Side-chain swaps in a minibinder against Yarrowia YALI0B08316p

The target is the Yarrowia protein YALI0B08316p, or possibly one domain of it. Its binding site combines largely hydrophobic strands, a helical surface bearing tyrosines, leucines and acidic residues, and polar loops.

Target sequence: MAQVKLVSIISRENTPLFIGIYPGEGETTTQLEYDYSSLAYMALDYLGQQQNENAGTVSLLYVHKLAVYGMLTNTANKIVIGCEAQEGSESIEQFAKQVLKVLVAYKSNPFYDETETSIDSQGFRKEMAKVVDKWNKGEA

The binder has 64 residues and meets the site with two helices.

Starting sequence: SLSEEEIKEIEESIEKLEETKEYLAEKIEKTKDDPKMRLVNSWAKAFKAITQMFINMHKRRLAN

Backbone model:
Amino acid sequence: MAQVKLVSIISRENTPLFIGIYPGEGETTTQLEYDYSSLAYMALDYLGQQQNENAGTVSLLYVHKLAVYGMLTNTANKIVIGCEAQEGSESIEQFAKQVLKVLVAYKSNPFYDETETSIDSQGFRKEMAKVVDKWNKGEA
Amino acid sequence: SLSEEEIKEIEESIEKLEETKEYLAEKIEKTKDDPKMRLVNSWAKAFKAITQMFINMHKRRLAN
Repeated sequence: MAQVKLVSIISRENTPLFIGIYPGEGETTTQLEYDYSSLAYMALDYLGQQQNENAGTVSLLYVHKLAVYGMLTNTANKIVIGCEAQEGSESIEQFAKQVLKVLVAYKSNPFYDETETSIDSQGFRKEMAKVVDKWNKGEA
Repeated sequence: SLSEEEIKEIEESIEKLEETKEYLAEKIEKTKDDPKMRLVNSWAKAFKAITQMFINMHKRRLAN
């Protein structure tokens, strides 16, 4: 099972709405951020070779120590998933669908404000943590 | 509470993240009017937003 380490959600205005960091054993959030920061240069070079961006489609953006996947939603939000790089048949696409479900449920609240600068809901954070935990334990 | 070693590690992380953010800002600018680079431009904005989130989180840890 590819271990999910990072989930982030970006608004269509490119403001950061949510970030969840889920270190495994022996990892720190600082280590994951170092790994991520070193990958950005290479991920953009890889993307320059691809000329297609599809809404709702999960695309592999980069692989080194951390595999980075991106998904553009129908509402122009971007979801970025960082996970452990490993060989396997597991599809991160199913995980991304679960992330989208949590986001859609949050937006379905009649008091949802689309101009929010960040998602500051403990309920949302707890639900995301449950989705990640189930996936990482192989229960998804 | 943070140790002196933890503070130093966080400050070093912020420096590297700021370098990445500067690179991404430059990439965004270089690609903003090039239709062939629309994908790179769009995702560079997303990566910059994530990098800024990391910077903000580290700065909050240092403030507390």

All effects on binding described here come from structure prediction, with neither structures nor outcomes measured in a laboratory. Each design is made from, and compared with, the best so far, called the working design. Residues belong to the binder unless marked as the target's.

1. Problem: What follows from Lys16His and Leu24Phe, both in helix 1? Solution: The design ranks about the same, so neither swap is kept. His16 rests against target Tyr34 as lysine did. The larger Phe24 keeps target Leu44 and also reaches target Ala40 and Tyr41, but the added contact brings the pair no net gain.

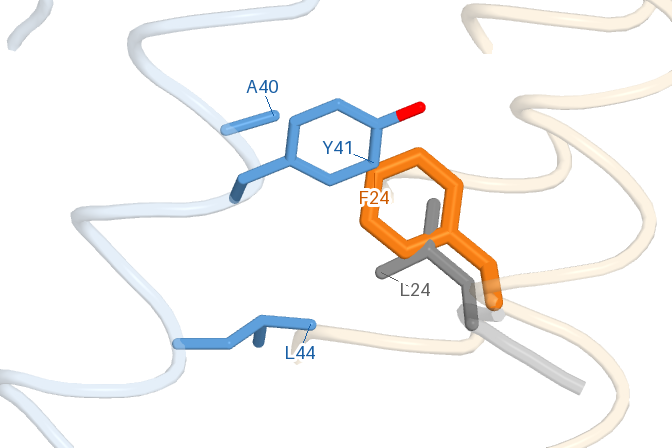
Leu24Phe beside target Ala40, Tyr41 and Leu44, with the old side chain gray, the new one orange and target residues blue. Dashes in these pictures mark polar contacts in a single prediction; a bond that most other predictions lack is treated as absent in the text.

2. Problem: How do Trp43Phe and Phe54Lys in helix 2 fare? Solution: They rank worse and are dropped. Trp43 lay against target Leu47, Leu61 and Gly70 and hydrogen-bonded to target Glu53, while Phe54 sat among target Leu6, Ile19, Ile21 and Tyr36. The variant cannot be placed reliably. Either a smaller ring or a charge in greasy surroundings could be responsible.

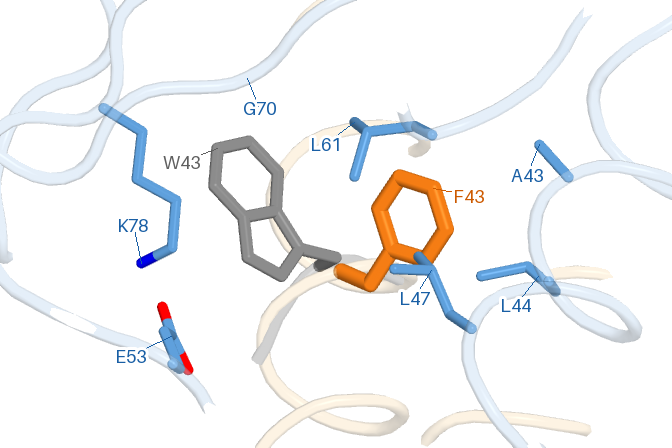
Trp43Phe overlaid on the earlier pose, near target Leu47, Glu53 and Leu61.

3. Problem: What happens with Lys36Arg in the loop and Phe54Arg in helix 2? Solution: The result is far inferior by the score, and its pose is uncertain. Lys36 had no lasting contact with the target, so the likelier cause is charged arginine in the hydrophobic patch that Phe54 occupied.

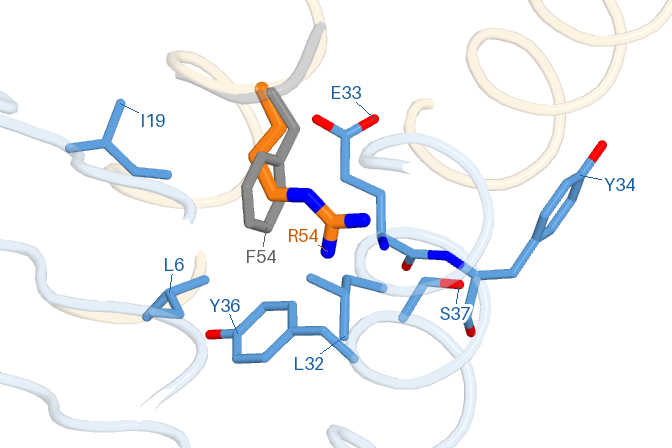
Phe54Arg overlaid on the earlier pose, near target Leu6, Ile19 and Tyr36.

4. Problem: Where do Leu39His, Ala46Gly and Phe47Ser, all in helix 2, leave the design? Solution: It ranks far worse, with no dependable pose. Leu39 touched target Leu47, Ala46 met target Lys78, and Phe47 nestled among target Tyr36, Ala43, Leu44 and Val68. Serine cannot fill a ring's space and glycine tends to loosen helices, though no swap is tested alone.

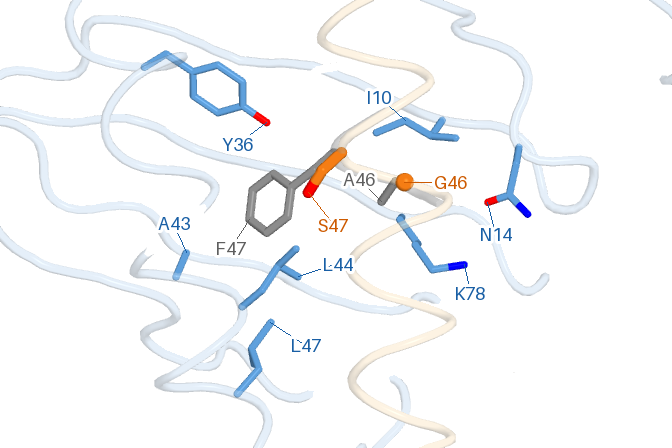
Phe47Ser and Ala46Gly overlaid on the earlier pose, near target Tyr36, Leu44 and Lys78.

5. Problem: What comes of Lys16Phe in helix 1 with Leu39Arg in helix 2? Solution: The ranking is essentially unchanged, and the start remains the working design. Phe16 extends from target Tyr34 to target Ser37 and Ser38. Unlike leucine, Arg39 forms a salt bridge with target Glu53 and hydrogen bonds to target Gln50, Ser59 and the Asn52 backbone. Leu24 loses target Leu44, however, which may offset these additions.

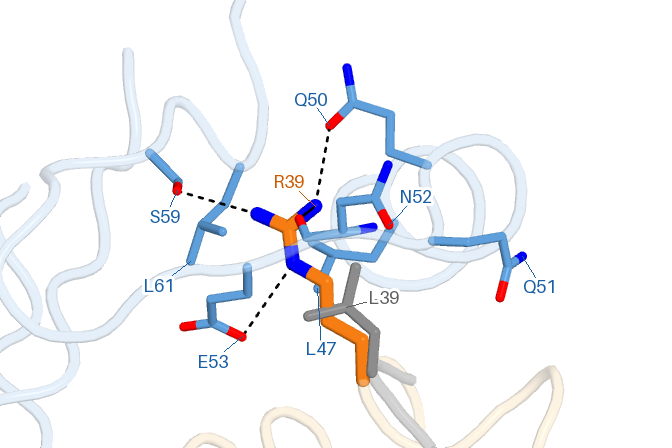
Leu39Arg with target Gln50, Asn52, Glu53 and Ser59.

6. Problem: How does Glu9Ile in helix 1 combine with Leu39Phe and Phe54Tyr in helix 2? Solution: The combination ranks far worse and cannot be docked with confidence. Glu9 had no steady partner, whereas Leu39 lay by target Leu47, Gln50 and Glu53. A ring may fit that partly polar spot poorly, or the Tyr54 hydroxyl may be costly to bury near target Leu6 and Ile19.

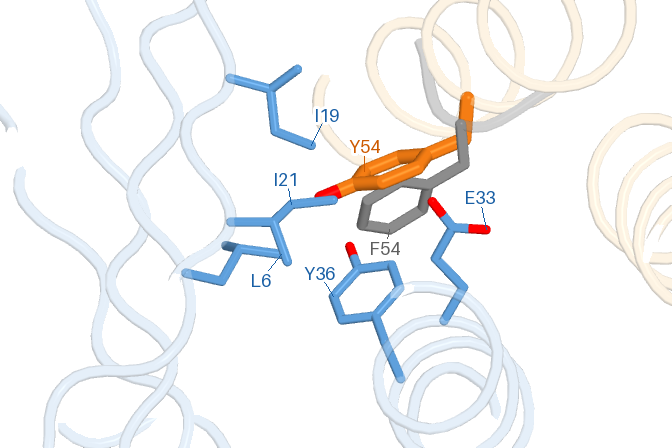
Phe54Tyr overlaid on the earlier pose, near target Leu6, Ile19 and Ile21.

7. Problem: What do Ser13Ala and Glu26Lys in helix 1 do alongside Phe54Met in helix 2? Solution: This design ranks better and becomes the working design. Met54 keeps target Ile19, Glu33 and Tyr36 but gives up target Leu6 and Ile21, while Val40 gains target Leu44. Position 13 only grazes the target before and after, and position 26 has no steady contact. Flexible methionine may let the helix settle more comfortably, but the credit cannot be divided.

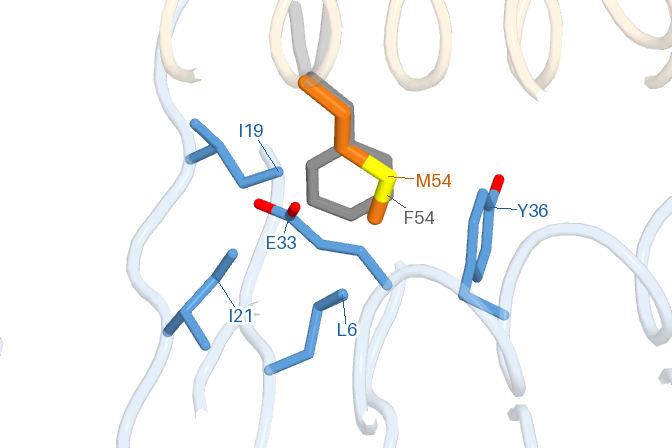
Phe54Met with target Leu6, Ile19, Ile21, Glu33 and Tyr36.

8. Problem: What is the effect of Lys27Leu in helix 1 and Arg38Trp in helix 2? Solution: The pair is inferior by the score and is discarded. Leu27 presses on target Leu44 and Trp38 on target Glu53, which the old side chains only brushed. Yet Val40, Phe47 and Met57 lose target Leu44, Ala43 and Ile21 respectively, suggesting that contact at the rim comes at the core's expense.

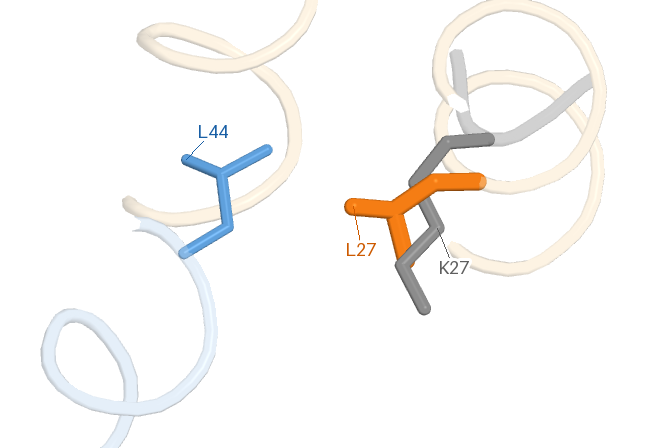
Lys27Leu beside target Leu44.

9. Problem: How does the design respond to Ala49Met and Met54Arg in helix 2? Solution: It ranks far worse, and its placement is unresolved. Ala49 sat against target Pro16, where methionine may be too large. Arginine again replaces a hydrophobic side chain beside target Ile19 and Tyr36, echoing design 3.

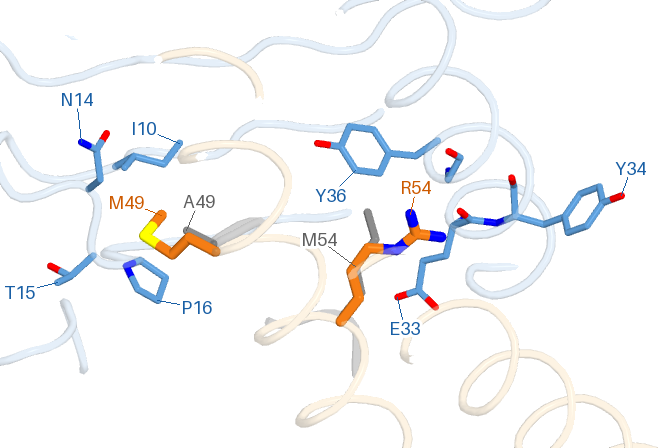
Met54Arg and Ala49Met overlaid on the earlier pose, near target Pro16, Glu33 and Tyr36.

10. Problem: What results from Thr20Ser in helix 1 with Ser42Asp and Ile50Lys in helix 2? Solution: By the score it is far inferior, and no trustworthy pose emerges. Thr20 touched target Tyr41, and Ser42 hydrogen-bonded to target Lys78. Ile50 fitted among target Ser8, Ile10, Tyr36 and Val80, so burying lysine there is a plausible main cost.

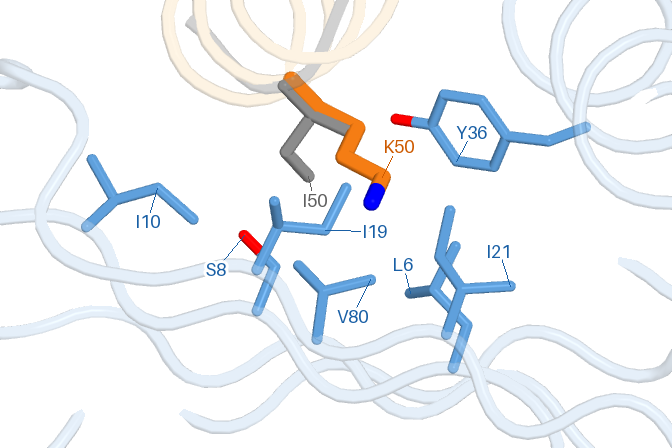
Ile50Lys overlaid on the earlier pose, near target Ser8, Ile10, Tyr36 and Val80.

11. Problem: How do Lys16Ile in helix 1 and Ala49Ile and Ile50Val in helix 2 perform? Solution: Together they rank far worse, leaving the pose in doubt. Lys16 had rested on target Tyr34. Branched Ile49 may crowd the loop around target Pro16, while the shorter Val50 may leave a gap by target Ile10 and Val80.

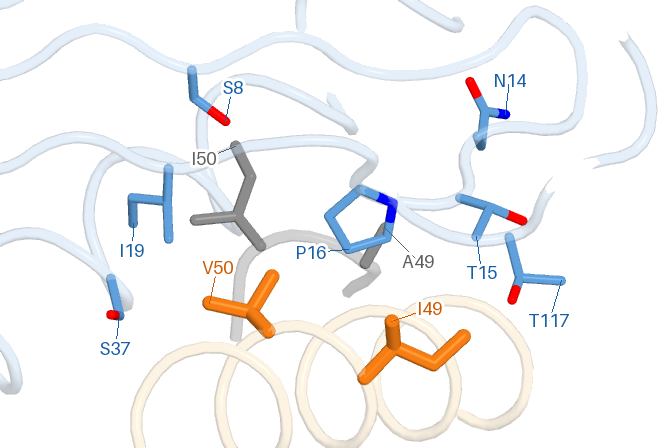
Ile50Val and Ala49Ile with target Ser8, Asn14, Pro16 and Ile19.

12. Problem: What about Leu39Arg and His58Asp, toward opposite ends of helix 2? Solution: The pair is superior by the score and enters the working design. Arg39 adds a salt bridge to target Glu53 and a hydrogen bond to the backbone of target Asn52, which suits this polar loop. Asp58 trades a hydrogen bond with target Glu33 for a seemingly unfavorable meeting of like charges. Elsewhere, Ala13, Leu17 and Met54 gain target Thr30, Glu33 and Ile21 respectively, while Arg61 loses its bond to target Thr30. Since Arg39 also appeared in the tied design 5, its salt bridge may not be the whole explanation.

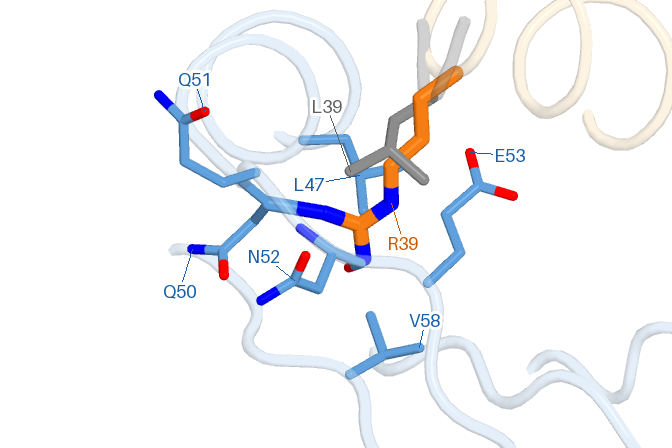
Leu39Arg with target Leu47, Gln50, Asn52 and Glu53.

13. Problem: Where do Glu9Gln in helix 1 and Trp43Gln in helix 2 place the design? Solution: It ranks far worse, without a reliable pose. Glu9 only skimmed the target, whereas Trp43 covered target Leu47, Gly70, Met71, Lys78 and Val80. A smaller, polar glutamine probably cannot replace that broad ring.

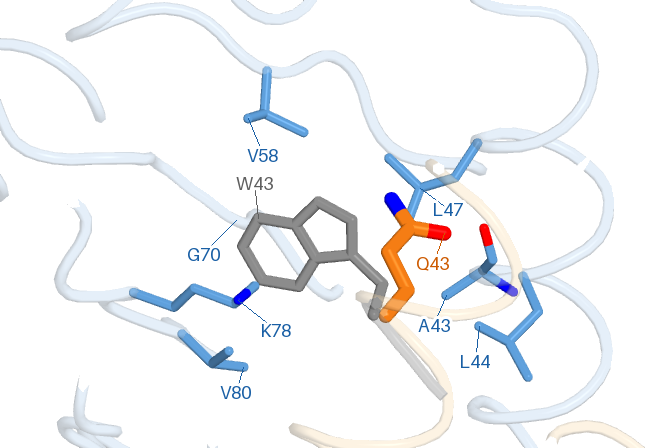
Trp43Gln overlaid on the earlier pose, near target Leu47, Gly70, Lys78 and Val80.

14. Problem: What follows from Glu19Ile in helix 1 with Arg39Pro and Ala49Lys in helix 2? Solution: This set is far inferior by the score, and its docking is uncertain. Glu19 hardly reached target Tyr41. Proline cannot keep the salt bridge to target Glu53 and may distort the helix, while lysine may lack room beside target Pro16.

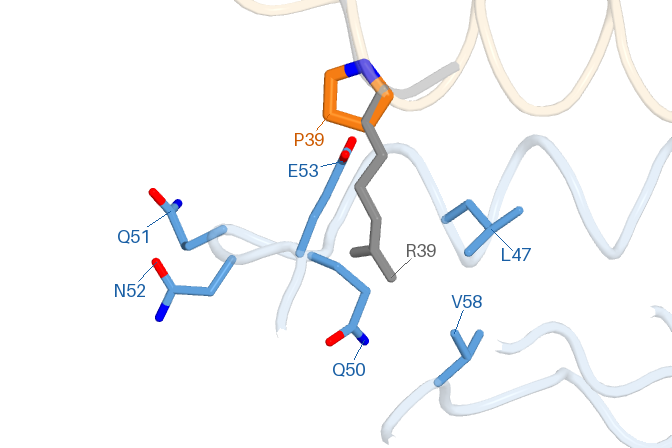
Arg39Pro overlaid on the earlier pose, near target Gln50, Asn52 and Glu53.

15. Problem: How do the neighboring swaps Lys16Trp and Leu17Thr in helix 1 fare? Solution: They rank far worse and yield no convincing pose. Lys16 lay along target Tyr34 and Ser37, and Leu17 against target Glu33. Smaller rings at position 16 were tolerated, so tryptophan may be too bulky, or threonine may weaken the helix and its packing.

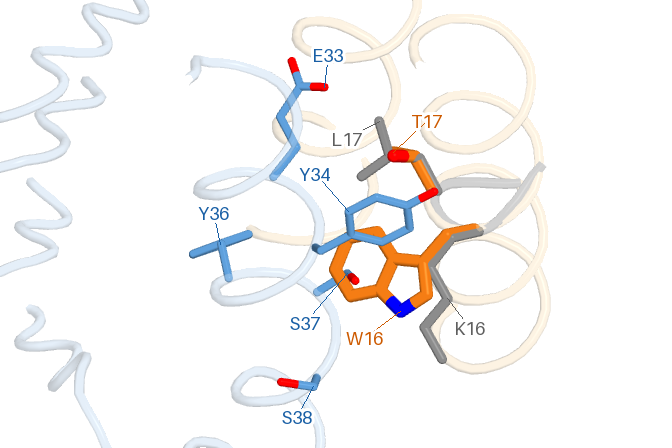
Lys16Trp and Leu17Thr overlaid on the earlier pose, near target Glu33, Tyr34 and Ser37.

16. Problem: What happens with Lys16Glu in helix 1 and Ala46Val and Met54Phe in helix 2? Solution: The design ranks far worse. Glu16 keeps target Tyr34 but loses target Ser37, and Val46 keeps target Lys78 but loses target Ile10. Ala13 parts from target Thr30, and Ser42 no longer bonds to target Lys78. Phe54 has the same partners as methionine, so the other swaps may matter more.

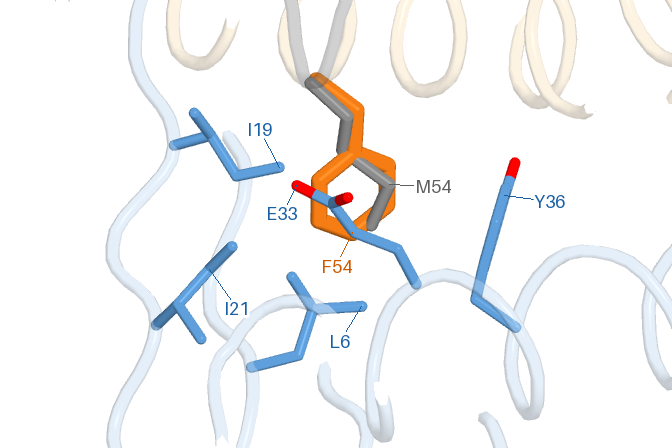
Met54Phe with target Ile19, Ile21, Glu33 and Tyr36.

17. Problem: What comes of Leu24Phe in helix 1 with Lys45Gln in helix 2? Solution: The pair ranks better and is kept. Phe24 lies on target Ala40 and Leu44, where leucine made only glancing contact, and Gln45 touches target Asn14 as lysine did. Tyr23 gains a hydrogen bond to the backbone of target Tyr41, while Met54 loses target Glu33. The ring may fill spare room, but design 1 carried it without gain, so Gln45 or the changed background may contribute.

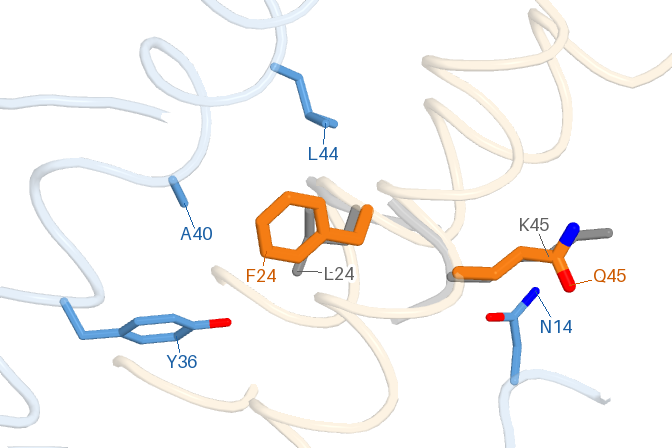
Leu24Phe and Lys45Gln with target Asn14, Tyr36, Ala40 and Leu44.

Design 17 is the overall best, ranking far better than the start, with a confidently predicted interface. It carries Ser13Ala, Leu24Phe, Glu26Lys, Leu39Arg, Lys45Gln, Phe54Met and His58Asp.

Final sequence: SLSEEEIKEIEEAIEKLEETKEYFAKKIEKTKDDPKMRRVNSWAQAFKAITQMMINMDKRRLAN

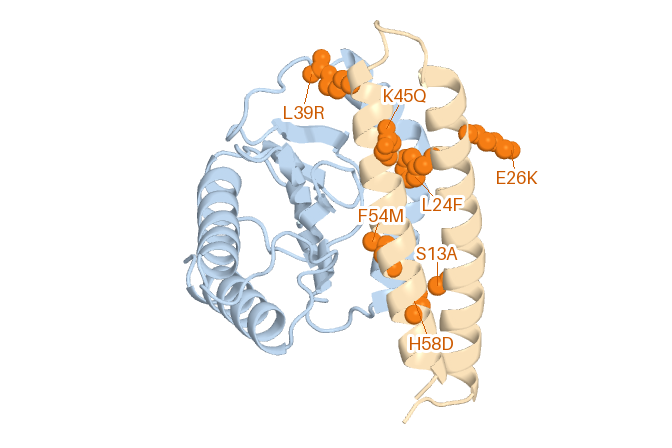
The whole final complex, with the target pale blue, the binder pale orange and side chains that differ from the start as orange spheres.

For this target, the predictions favor a hydrophobic stripe along helix 2: broad aromatics at Trp43 and Phe47 near target Leu44, Leu47 and Leu61, isoleucine at 50 against target Ile10 and Val80, and flexible methionine at 54 beside target Ile19 and Ile21. Small alanines suit positions 46 and 49. Around this core, the best model pairs Arg39 with target Glu53 and Ser42 with target Lys78, while Lys16, Leu17, Tyr23 and Phe24 lie along the target's helical surface.

The predictions disfavor designs with charged or polar side chains in the stripe, smaller ones at 43, 47 or 50, larger ones at 46 or 49, proline at 39, or rim contacts that displace core packing. Because every design combines swaps, these preferences remain inferences.